# A minibinder against the Gcv operon activator

The target, the Gcv operon activator from Pseudomonadota (possibly one domain of it): MRRKLPSSASLQAFEAAARHGNFARAAEELSLTEGAVSRQIGRLEALLNCRLFDRTGTRVRLNPNGARYAHRVRETLERLDRDTQYLTGMADGSRSLEIAVLPTFASRWLIPRLSGFNRRYPDITLNIAAHTDPFILTGSGFDAAVHFEHPAWPECVSAFCSRKSWSRCAIPRC

The starting binder, 79 residues long: MKKIFLEIKNSKGEPLKAEISPDDIEFLSPLLKFIKKIAESGNNSAKIKAFKALIDFLEESLSDPKSKKEFLKIIKELS

The two are predicted to dock like this:
Amino acid sequence: MRRKLPSSASLQAFEAAARHGNFARAAEELSLTEGAVSRQIGRLEALLNCRLFDRTGTRVRLNPNGARYAHRVRETLERLDRDTQYLTGMADGSRSLEIAVLPTFASRWLIPRLSGFNRRYPDITLNIAAHTDPFILTGSGFDAAVHFEHPAWPECVSAFCSRKSWSRCAIPRC
Amino acid sequence: MKKIFLEIKNSKGEPLKAEISPDDIEFLSPLLKFIKKIAESGNNSAKIKAFKALIDFLEESLSDPKSKKEFLKIIKELS
């Protein structure tokens, strides 16, 4: 059975225009001209045989049909985007982080919040290891760490990223 | 007495360090943004996307007063 669906270009132009309330800003997001966005929306309205925007005066606002449709289109595009990224992430296998954190921080703050992270970013895997002792991150197999100051670093960690000295962020030389 | 650090590898595999201080939590959000920007200079776009997502989630969690208060309490206890 052949589906009669709007083009992806027209739906994306419509959704961006609805979200921004402004064709120029939607065009900037999509790397299109304002004229191109307007044409895509015109094609969508022609396909649906109805207007989605109220163009009274100089403003472009969603009408009631446009508001309902924008909500549904956004949900649909977001689902498709997640499903596509999930498939791509499975094929690539590289959307994971190896993270070492202090046990107390992990158990009391981070882990209780991981269900929320996993719902929002289902295509990203966080591999969290509890590590009490500080270690040298380079060559460890971890991407990031939250740990205490390393005993071997006192001379190497004399400069850090700070509010007042962004240009002086240090990389340990030892 | 003990200082707590966030470390992240840059594109060259070199660690970048930032101290997490309970006395300057308002600094943490700009610091996370700075570290995300440095991580983005790397060649591994998949890791960069994962780091962006994690940092965005941490910033959002710390914008919630309850979550922020719990974070500060734990950092103080660990320090």
């Amino acid at each position: 059975m052949r589906r009669k669906l709007p083009s992806s270009a027209s739906l994306q132009a419509f959704e961006a225009a609805a979200r921004h309330g402004n064709f120029a800003r939607a065009a900037e997001e999509l790397s299109l001209t304002e004229g191109a966005v307007s044409r895509q929306i015109g094609r969508l309205e022609a396909l649906l045989n109805c207007r989605l925007f109220d163009r009274t005066g100089t403003r472009v606002r969603l009408n009631p049909n446009g508001a309902r449709y924008a909500h549904r289109v956004r949900e649909t595009l977001e689902r498709l985007d997640r499903d596509t990224q999930y498939l791509t992430g499975m094929a690539d296998g590289s959307r994971s982080l190896e993270i070492a954190v202090l046990p107390t921080f992990a158990s009391r703050w981070l882990i209780p919040r991981l269900s929320g992270f996993n719902r929002r970013y289902p295509d990203i895997t966080l591999n969290i290891a509890a590590h009490t002792d500080p270690f040298i991150l380079t060559g460890s197999g971890f991407d990031a760490a939250v740990h205490f100051e390393h005993p071997a670093w006192p001379e190497c960690v004399s400069a850090f990223c700070s509010r007042k000295s962004w240009s002086r962020c240090a990389i340990p030389r030892c | 007495m003990k200082k707590i650090f966030l470390e992240i590898k840059n594109s060259k595999g070199e660690p970048l360090k930032a101290e997490i201080s309970p006395d300057d939590i308002e600094f943490l959000s700009p610091l996370l943004k700075f570290i995300k920007k440095i991580a983005e200079s790397g060649n591994n776009s998949a890791k960069i996307k994962a780091f962006k997502a994690l940092i965005d989630f941490l910033e959002e969690s710390l914008s919630d007063p309850k979550s922020k208060k719990e974070f500060l309490k734990i950092i103080k206890e660990l320090s």

The binder's first strand pairs with the target strand carrying A145 and H147. Its second helix lies across target L97, F117 and Y121, its third covers target F105, R108 and W109, and its first rests near target W166.

All structures and outcomes here come from computation, and none has been measured. Each variant is made from the working design, the best so far.

## The paired strand and its flanking helices

We begin with F27M/K49P. Binder F27 rests against target S162, R163 and W166, while binder K49 sits near the like-charged target R95. Predicted binding is essentially unchanged, so the starting design stays. The methionine keeps the R163 and W166 contacts, perhaps enough to stand in for the ring, and the proline only grazes target I124.

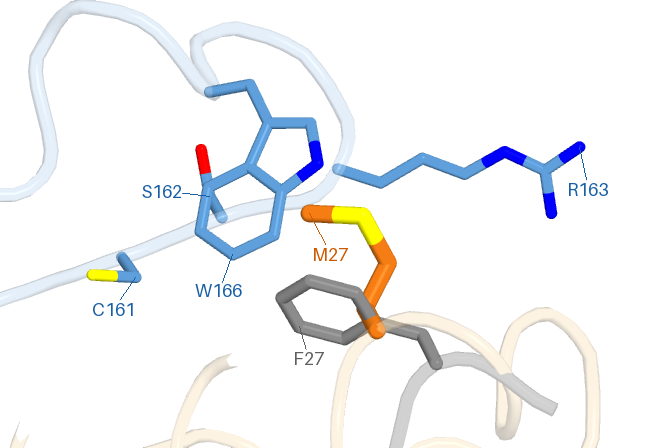
F27M, with the old side chain gray, the new one orange, and target C161, S162, R163 and W166 blue. These views use one predicted model apiece and draw its polar contacts as dashes; the description keeps to bonds found in a majority of the models.

F5L/F57V replaces two rings, the first on target E149 and F160, the second on target R113, G116 and F117. Given this pair, the model expects diminished binding. The leucine keeps the backbone hydrogen bond to target H147 but loses F160, and the valine reaches only F117. Either loss of packing could be responsible.

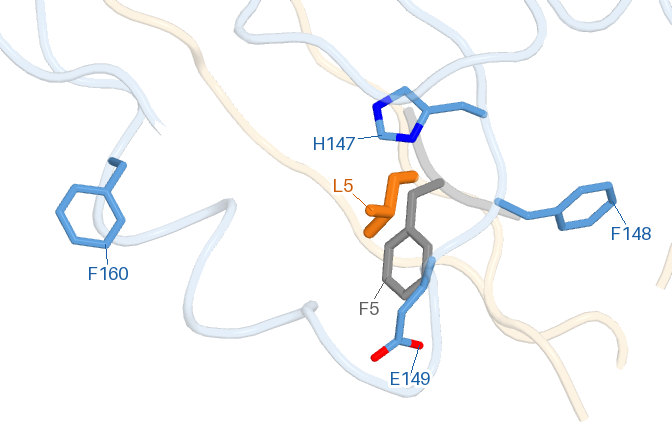
F5L beside target H147, F148, E149 and F160.

In E60Y/L78A, the original glutamate forms a salt bridge with target R120 and the leucine touches target T104. The binder is predicted to hold about as tightly, and neither mutation is kept. The tyrosine lies against R120 and the alanine meets target F148, so new packing may offset what is lost.

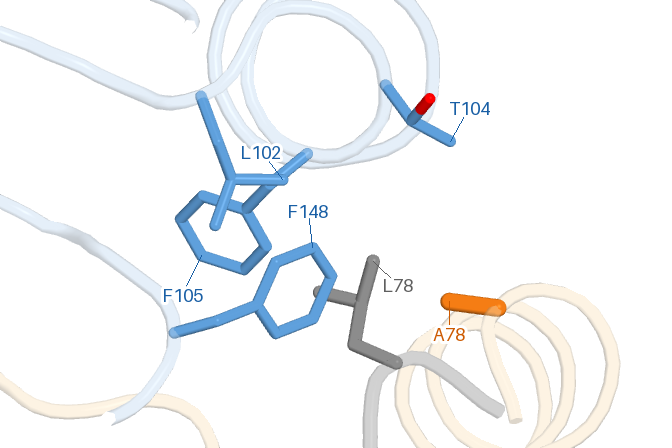
L78A with target L102, T104, F105 and F148.

F5L/L16M changes the ring on target E149 and F160 along with a second-strand leucine that has no consistent partner. In the prediction, binding is impaired. The methionine finds target I171, but position 5 again loses F160, which casts suspicion on the shared F5L.

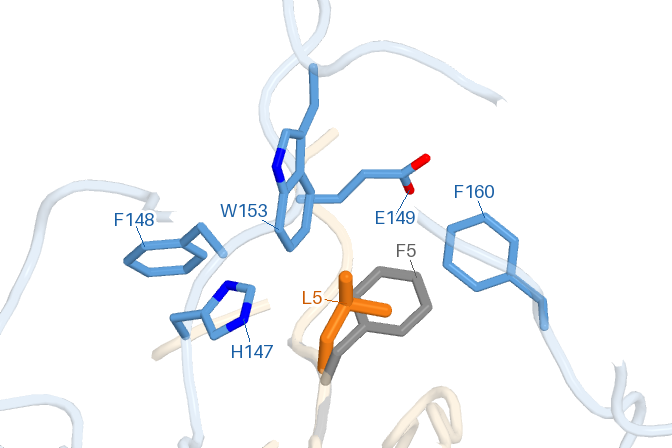
F5L among target H147, F148, E149, W153 and F160.

F5E/D56L/I74V alters the same ring, an aspartate grazing target Y121, and an isoleucine on target F105, R108 and W109. The model expects weaker binding. The new glutamate sits near target E149, where the acids may repel, and the valine trades W109 for target T104. The leucine still only brushes Y121.

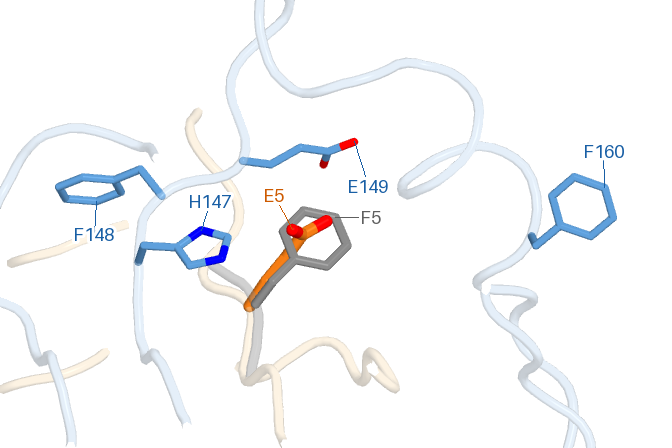
F5E beside target H147, F148, E149 and F160.

F5L/L54V combines replacement of that ring with shortening of a leucine on target L97 and F117. This probably loosens binding, by the model's estimate. The valine retains only F117, and target F160 is again lost. Every F5 replacement has fared worse and been dropped, though none was tested alone.

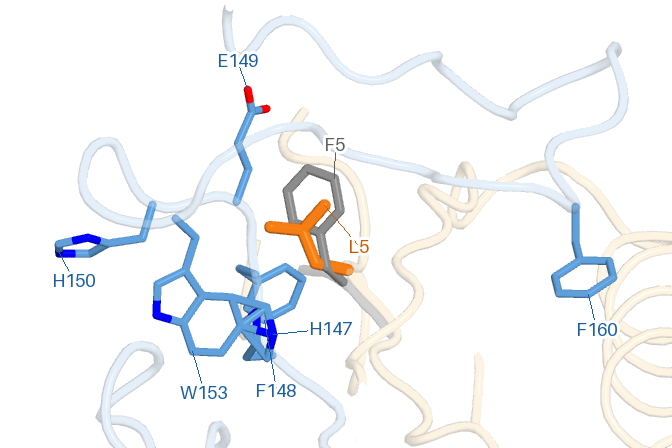
F5L with target H147 through H150, W153 and F160.

I4M/E60R changes a strand isoleucine on target L102 and F148, and the glutamate paired with target R120. Predicted binding is improved, and this becomes the working design. The methionine spans target F105, V146 and F148, while the arginine lies against R120 despite their like charges. A flexible side chain fitting that hydrophobic patch is a plausible cause, but the two mutations cannot be separated.

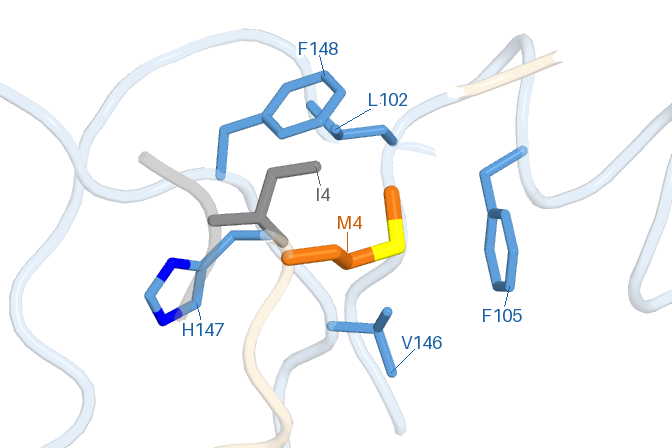
I4M among target L102, F105, V146, H147 and F148.

## The rim and the start of the second helix

In P30N/K49E/L78M, the proline touches target W166, the lysine neighbours target R95, and the leucine now contacts target T104 and F148. Given these mutations, expected binding falls. The asparagine keeps W166 and the glutamate meets R95. Binder M78 reaches target L102, T104 and F105, while binder M4 loses target F105 and V146, so the methionines may compete for space.

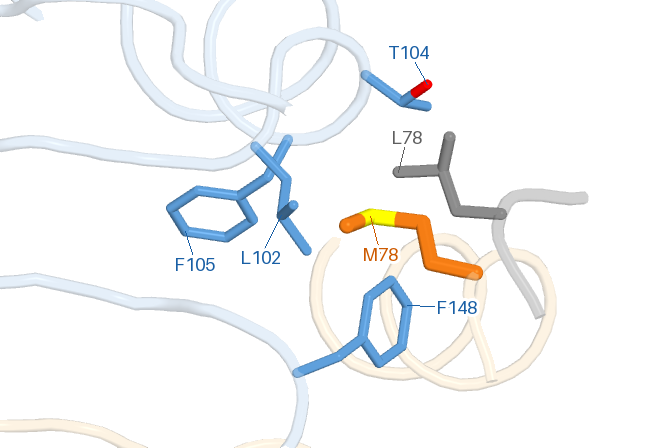
L78M with target L102, T104, F105 and F148.

F27P/S45R changes a loop residue and a second-helix residue, neither in consistent contact with the target in the working design. The binder is predicted to hold more tightly, and both are carried forward. Neither new residue engages the target, although binder M4 adds target L102 and H147. Proline may stiffen the loop, but the contacts offer no direct explanation.

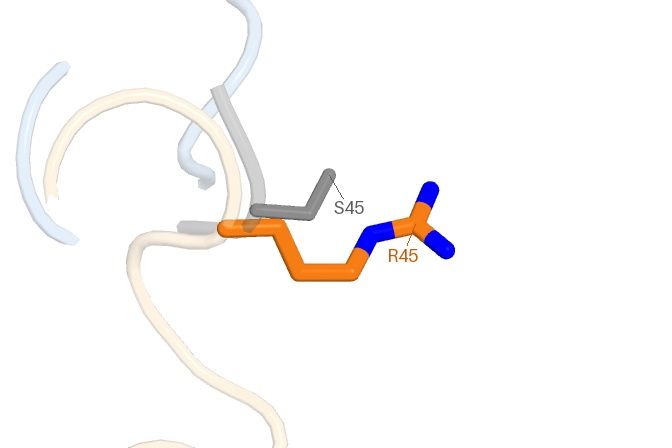
S45R, with no target residue near enough to draw.

P15F/N44D/F57A replaces a proline skimming target T138, an asparagine with no regular partner, and the ring on target R113 and F117. Modelled binding is impaired. The new phenylalanine finds target I171, but binder G13 loses its backbone hydrogen bond to T138, and the alanine misses R113. Both variants that shrink position 57 lose that contact, suggesting the ring's reach matters.

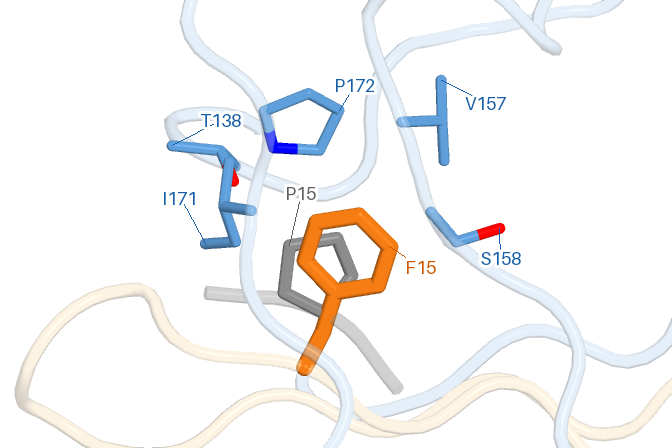
P15F near target T138, V157 and I171, with the old binder laid onto the new pose.

K49E/A50M/S67G alters the lysine near target R95, an alanine on target L97, and a serine hydrogen-bonded to target W109 and R113. The model expects improved binding, making this the working design. The methionine spreads across target R95, S96, L97 and I124, the glutamate meets target Q85, and the glycine keeps the backbone bond to W109. Fuller packing and less repulsion could both contribute, though K49E also appeared in a losing variant.

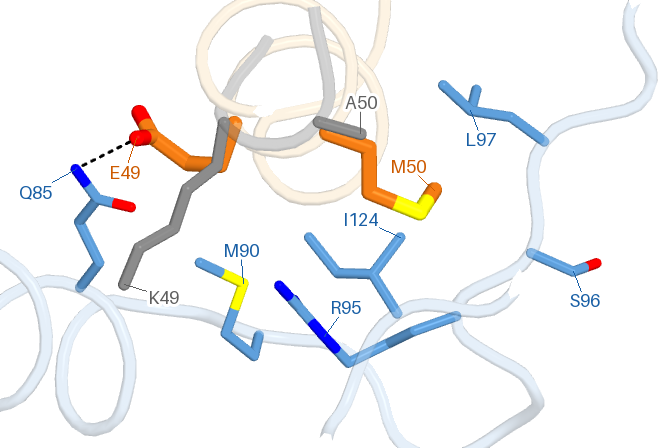
A50M and K49E near target Q85, R95, L97 and I124, with the old binder laid onto the new pose.

## The strands and the face of the second helix

In K9Q/G13A, the lysine touches target L137 and hydrogen-bonds to the backbone of target S140 and F142, while the glycine bonds to target T138. Binding is predicted to be less tight. The glutamine bonds to target L137, F142 and D143, but the S140 and T138 links disappear. Reaching T138 may require a backbone shape that glycine adopts more easily.

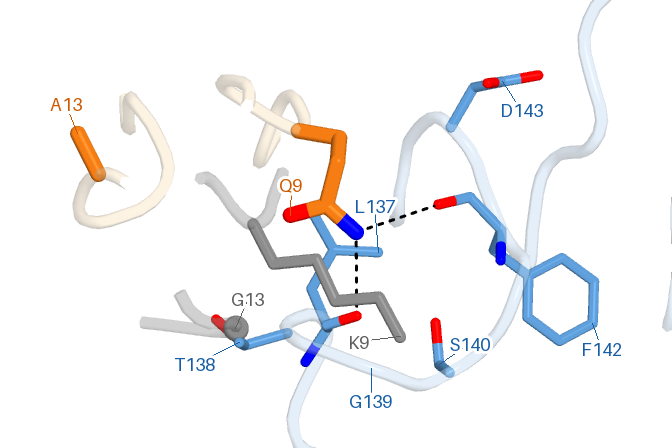
K9Q and G13A beside target L137, T138, S140, F142 and D143.

M4I/L6I/M50A reverts the methionines on the target's F105 and L97 patches and changes a leucine that skims target A144 through V146. Predicted binding is severely impaired, and the pose shifts. Binder I6 touches target V146, but position 4 is left with target L102 and F148, and position 50 with L97 alone. This fits a role for the methionines' reach, though L6I may share the blame.

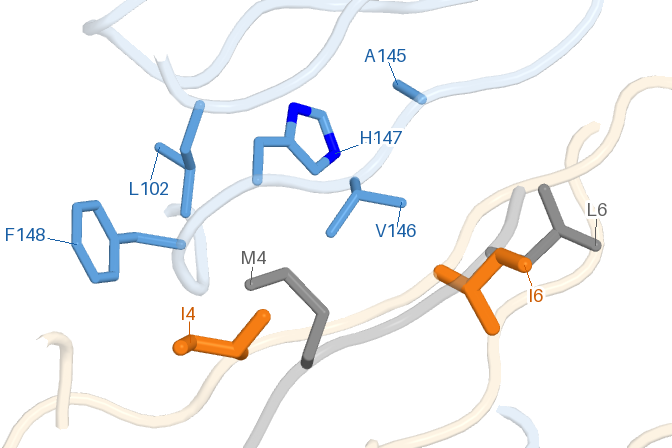
M4I and L6I near target L102, V146 and F148, with the old binder laid onto the new pose.

L6T/A53E changes that same leucine and an alanine against target F117 and Y121. The model expects greatly diminished binding and cannot place the binder with confidence, so there are no new contacts to read. Possibly a charge is unwelcome against those rings, or threonine weakens the binder's own core.

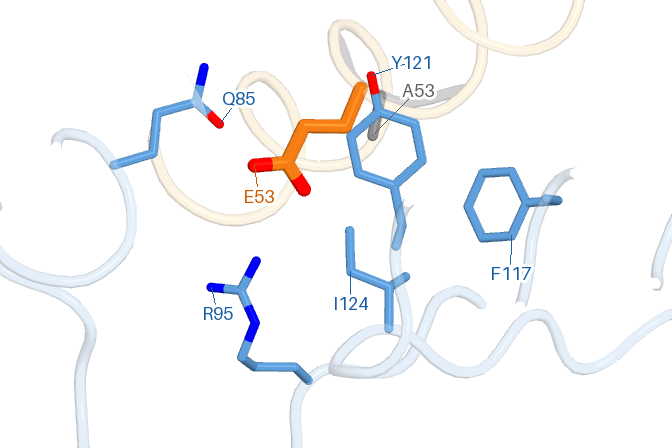
A53E near target F117, Y121 and I124, with the variant laid onto the earlier design's pose.

S29H/L54M replaces a serine with no consistent partner and a leucine now touching target I99. The predicted grip is far weaker. The histidine finds no steady partner either, the methionine meets target L97 and A144, and in the shifted pose binder M4 loses target F105, V146 and H147. With valine also in a losing variant, position 54 may need leucine's particular shape.

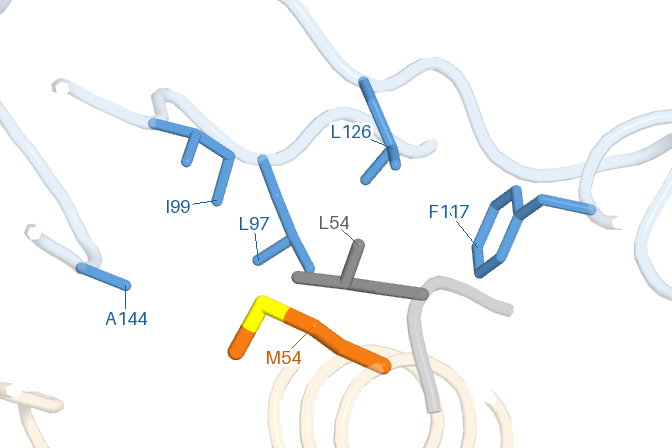
L54M among target L97, I99, F117, L126 and A144.

L6P/G13Q changes the leucine skimming the target strand and the glycine bonded to target T138. Computed binding is badly impaired. The binder adopts a different pose, with neither new residue in regular contact. Proline lacks an amide hydrogen and fits strands poorly, so it may disrupt the pairing.

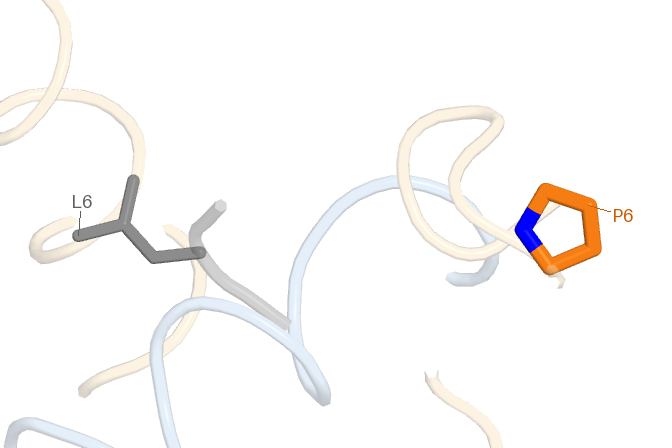
L6P, with the old binder laid onto the new pose and no target residue near enough to draw.

In E7K/K47R, the glutamate touches target L137 and hydrogen-bonds to target H147, while the lysine forms a salt bridge with target D143. Given this pair, expected binding drops sharply. Binder K7 keeps the backbone bond to target A145 and meets target W153, but loses L137 and H147. The arginine preserves the salt bridge, though not the packing on D143, making E7K the likelier cause.

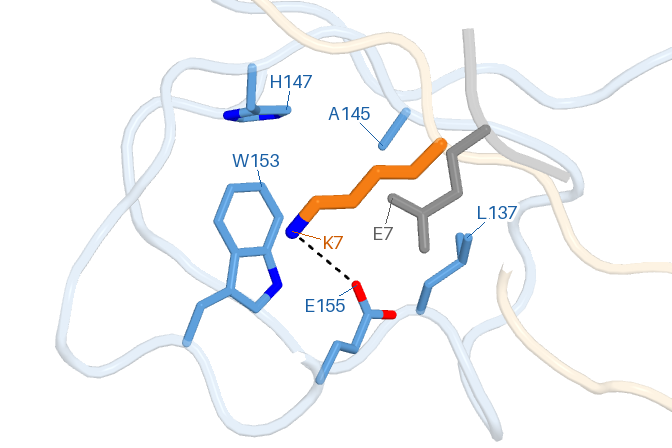
E7K with target L137, A145, H147, W153 and E155.

L6F/E14Q/A46I changes three residues that only brush the target, at its paired strand, T138 and R95 respectively. The binder is predicted to hold far less tightly. The phenylalanine contacts target A144 and the other two remain marginal, which does not explain the drop. A bulky ring might disturb the binder's own packing.

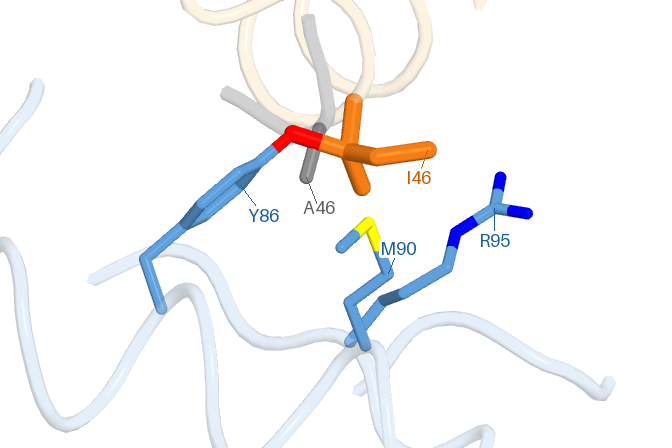
A46I near target Y86, M90 and R95, with the old binder laid onto the new pose.

## The interface as a whole

The best design carries I4M/F27P/S45R/K49E/A50M/E60R/S67G. Its interface is modelled with confidence, and its predicted binding is far better than that of the starting design.

Its sequence: MKKMFLEIKNSKGEPLKAEISPDDIEPLSPLLKFIKKIAESGNNRAKIEMFKALIDFLERSLSDPKGKKEFLKIIKELS

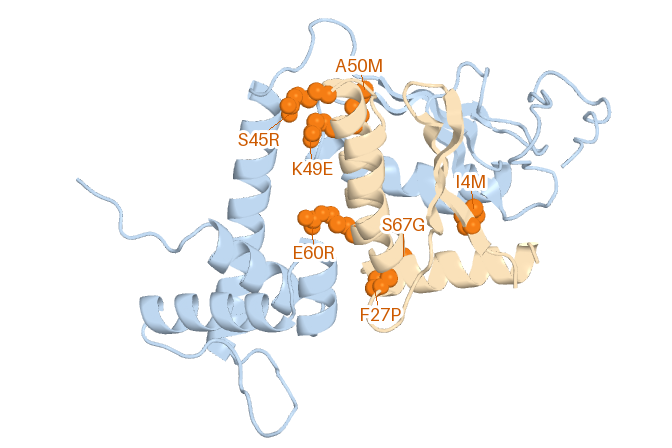
The whole final complex, target pale blue and binder pale orange, with side chains that differ from the start as orange spheres.

The predictions favor a binder strand paired with target A145 and H147, carrying methionine at 4 for the hydrophobic patch, phenylalanine at 5, and glutamate at 7 to bond with H147. Binder K9 and G13 secure the neighbouring target loop.

On the second helix, they favor a positive charge at 47 for target D143 and a closely fitted nonpolar face: a long methionine at 50, a small alanine at 53, leucine at 54, and rings at 51 and 57. Binder L58, L62, F71 and I74 surround target W109, and binder E77 pairs with target R108.

They disfavor variants that shrink the rings at 5 or 57, reverse the charge at 7, add charge at 53, or replace binder G13 or L54. Every variant replacing binder L6 is predicted to bind far worse, despite that leucine's slight contact with the target. Since mutations always came in groups, each of these preferences is an inference.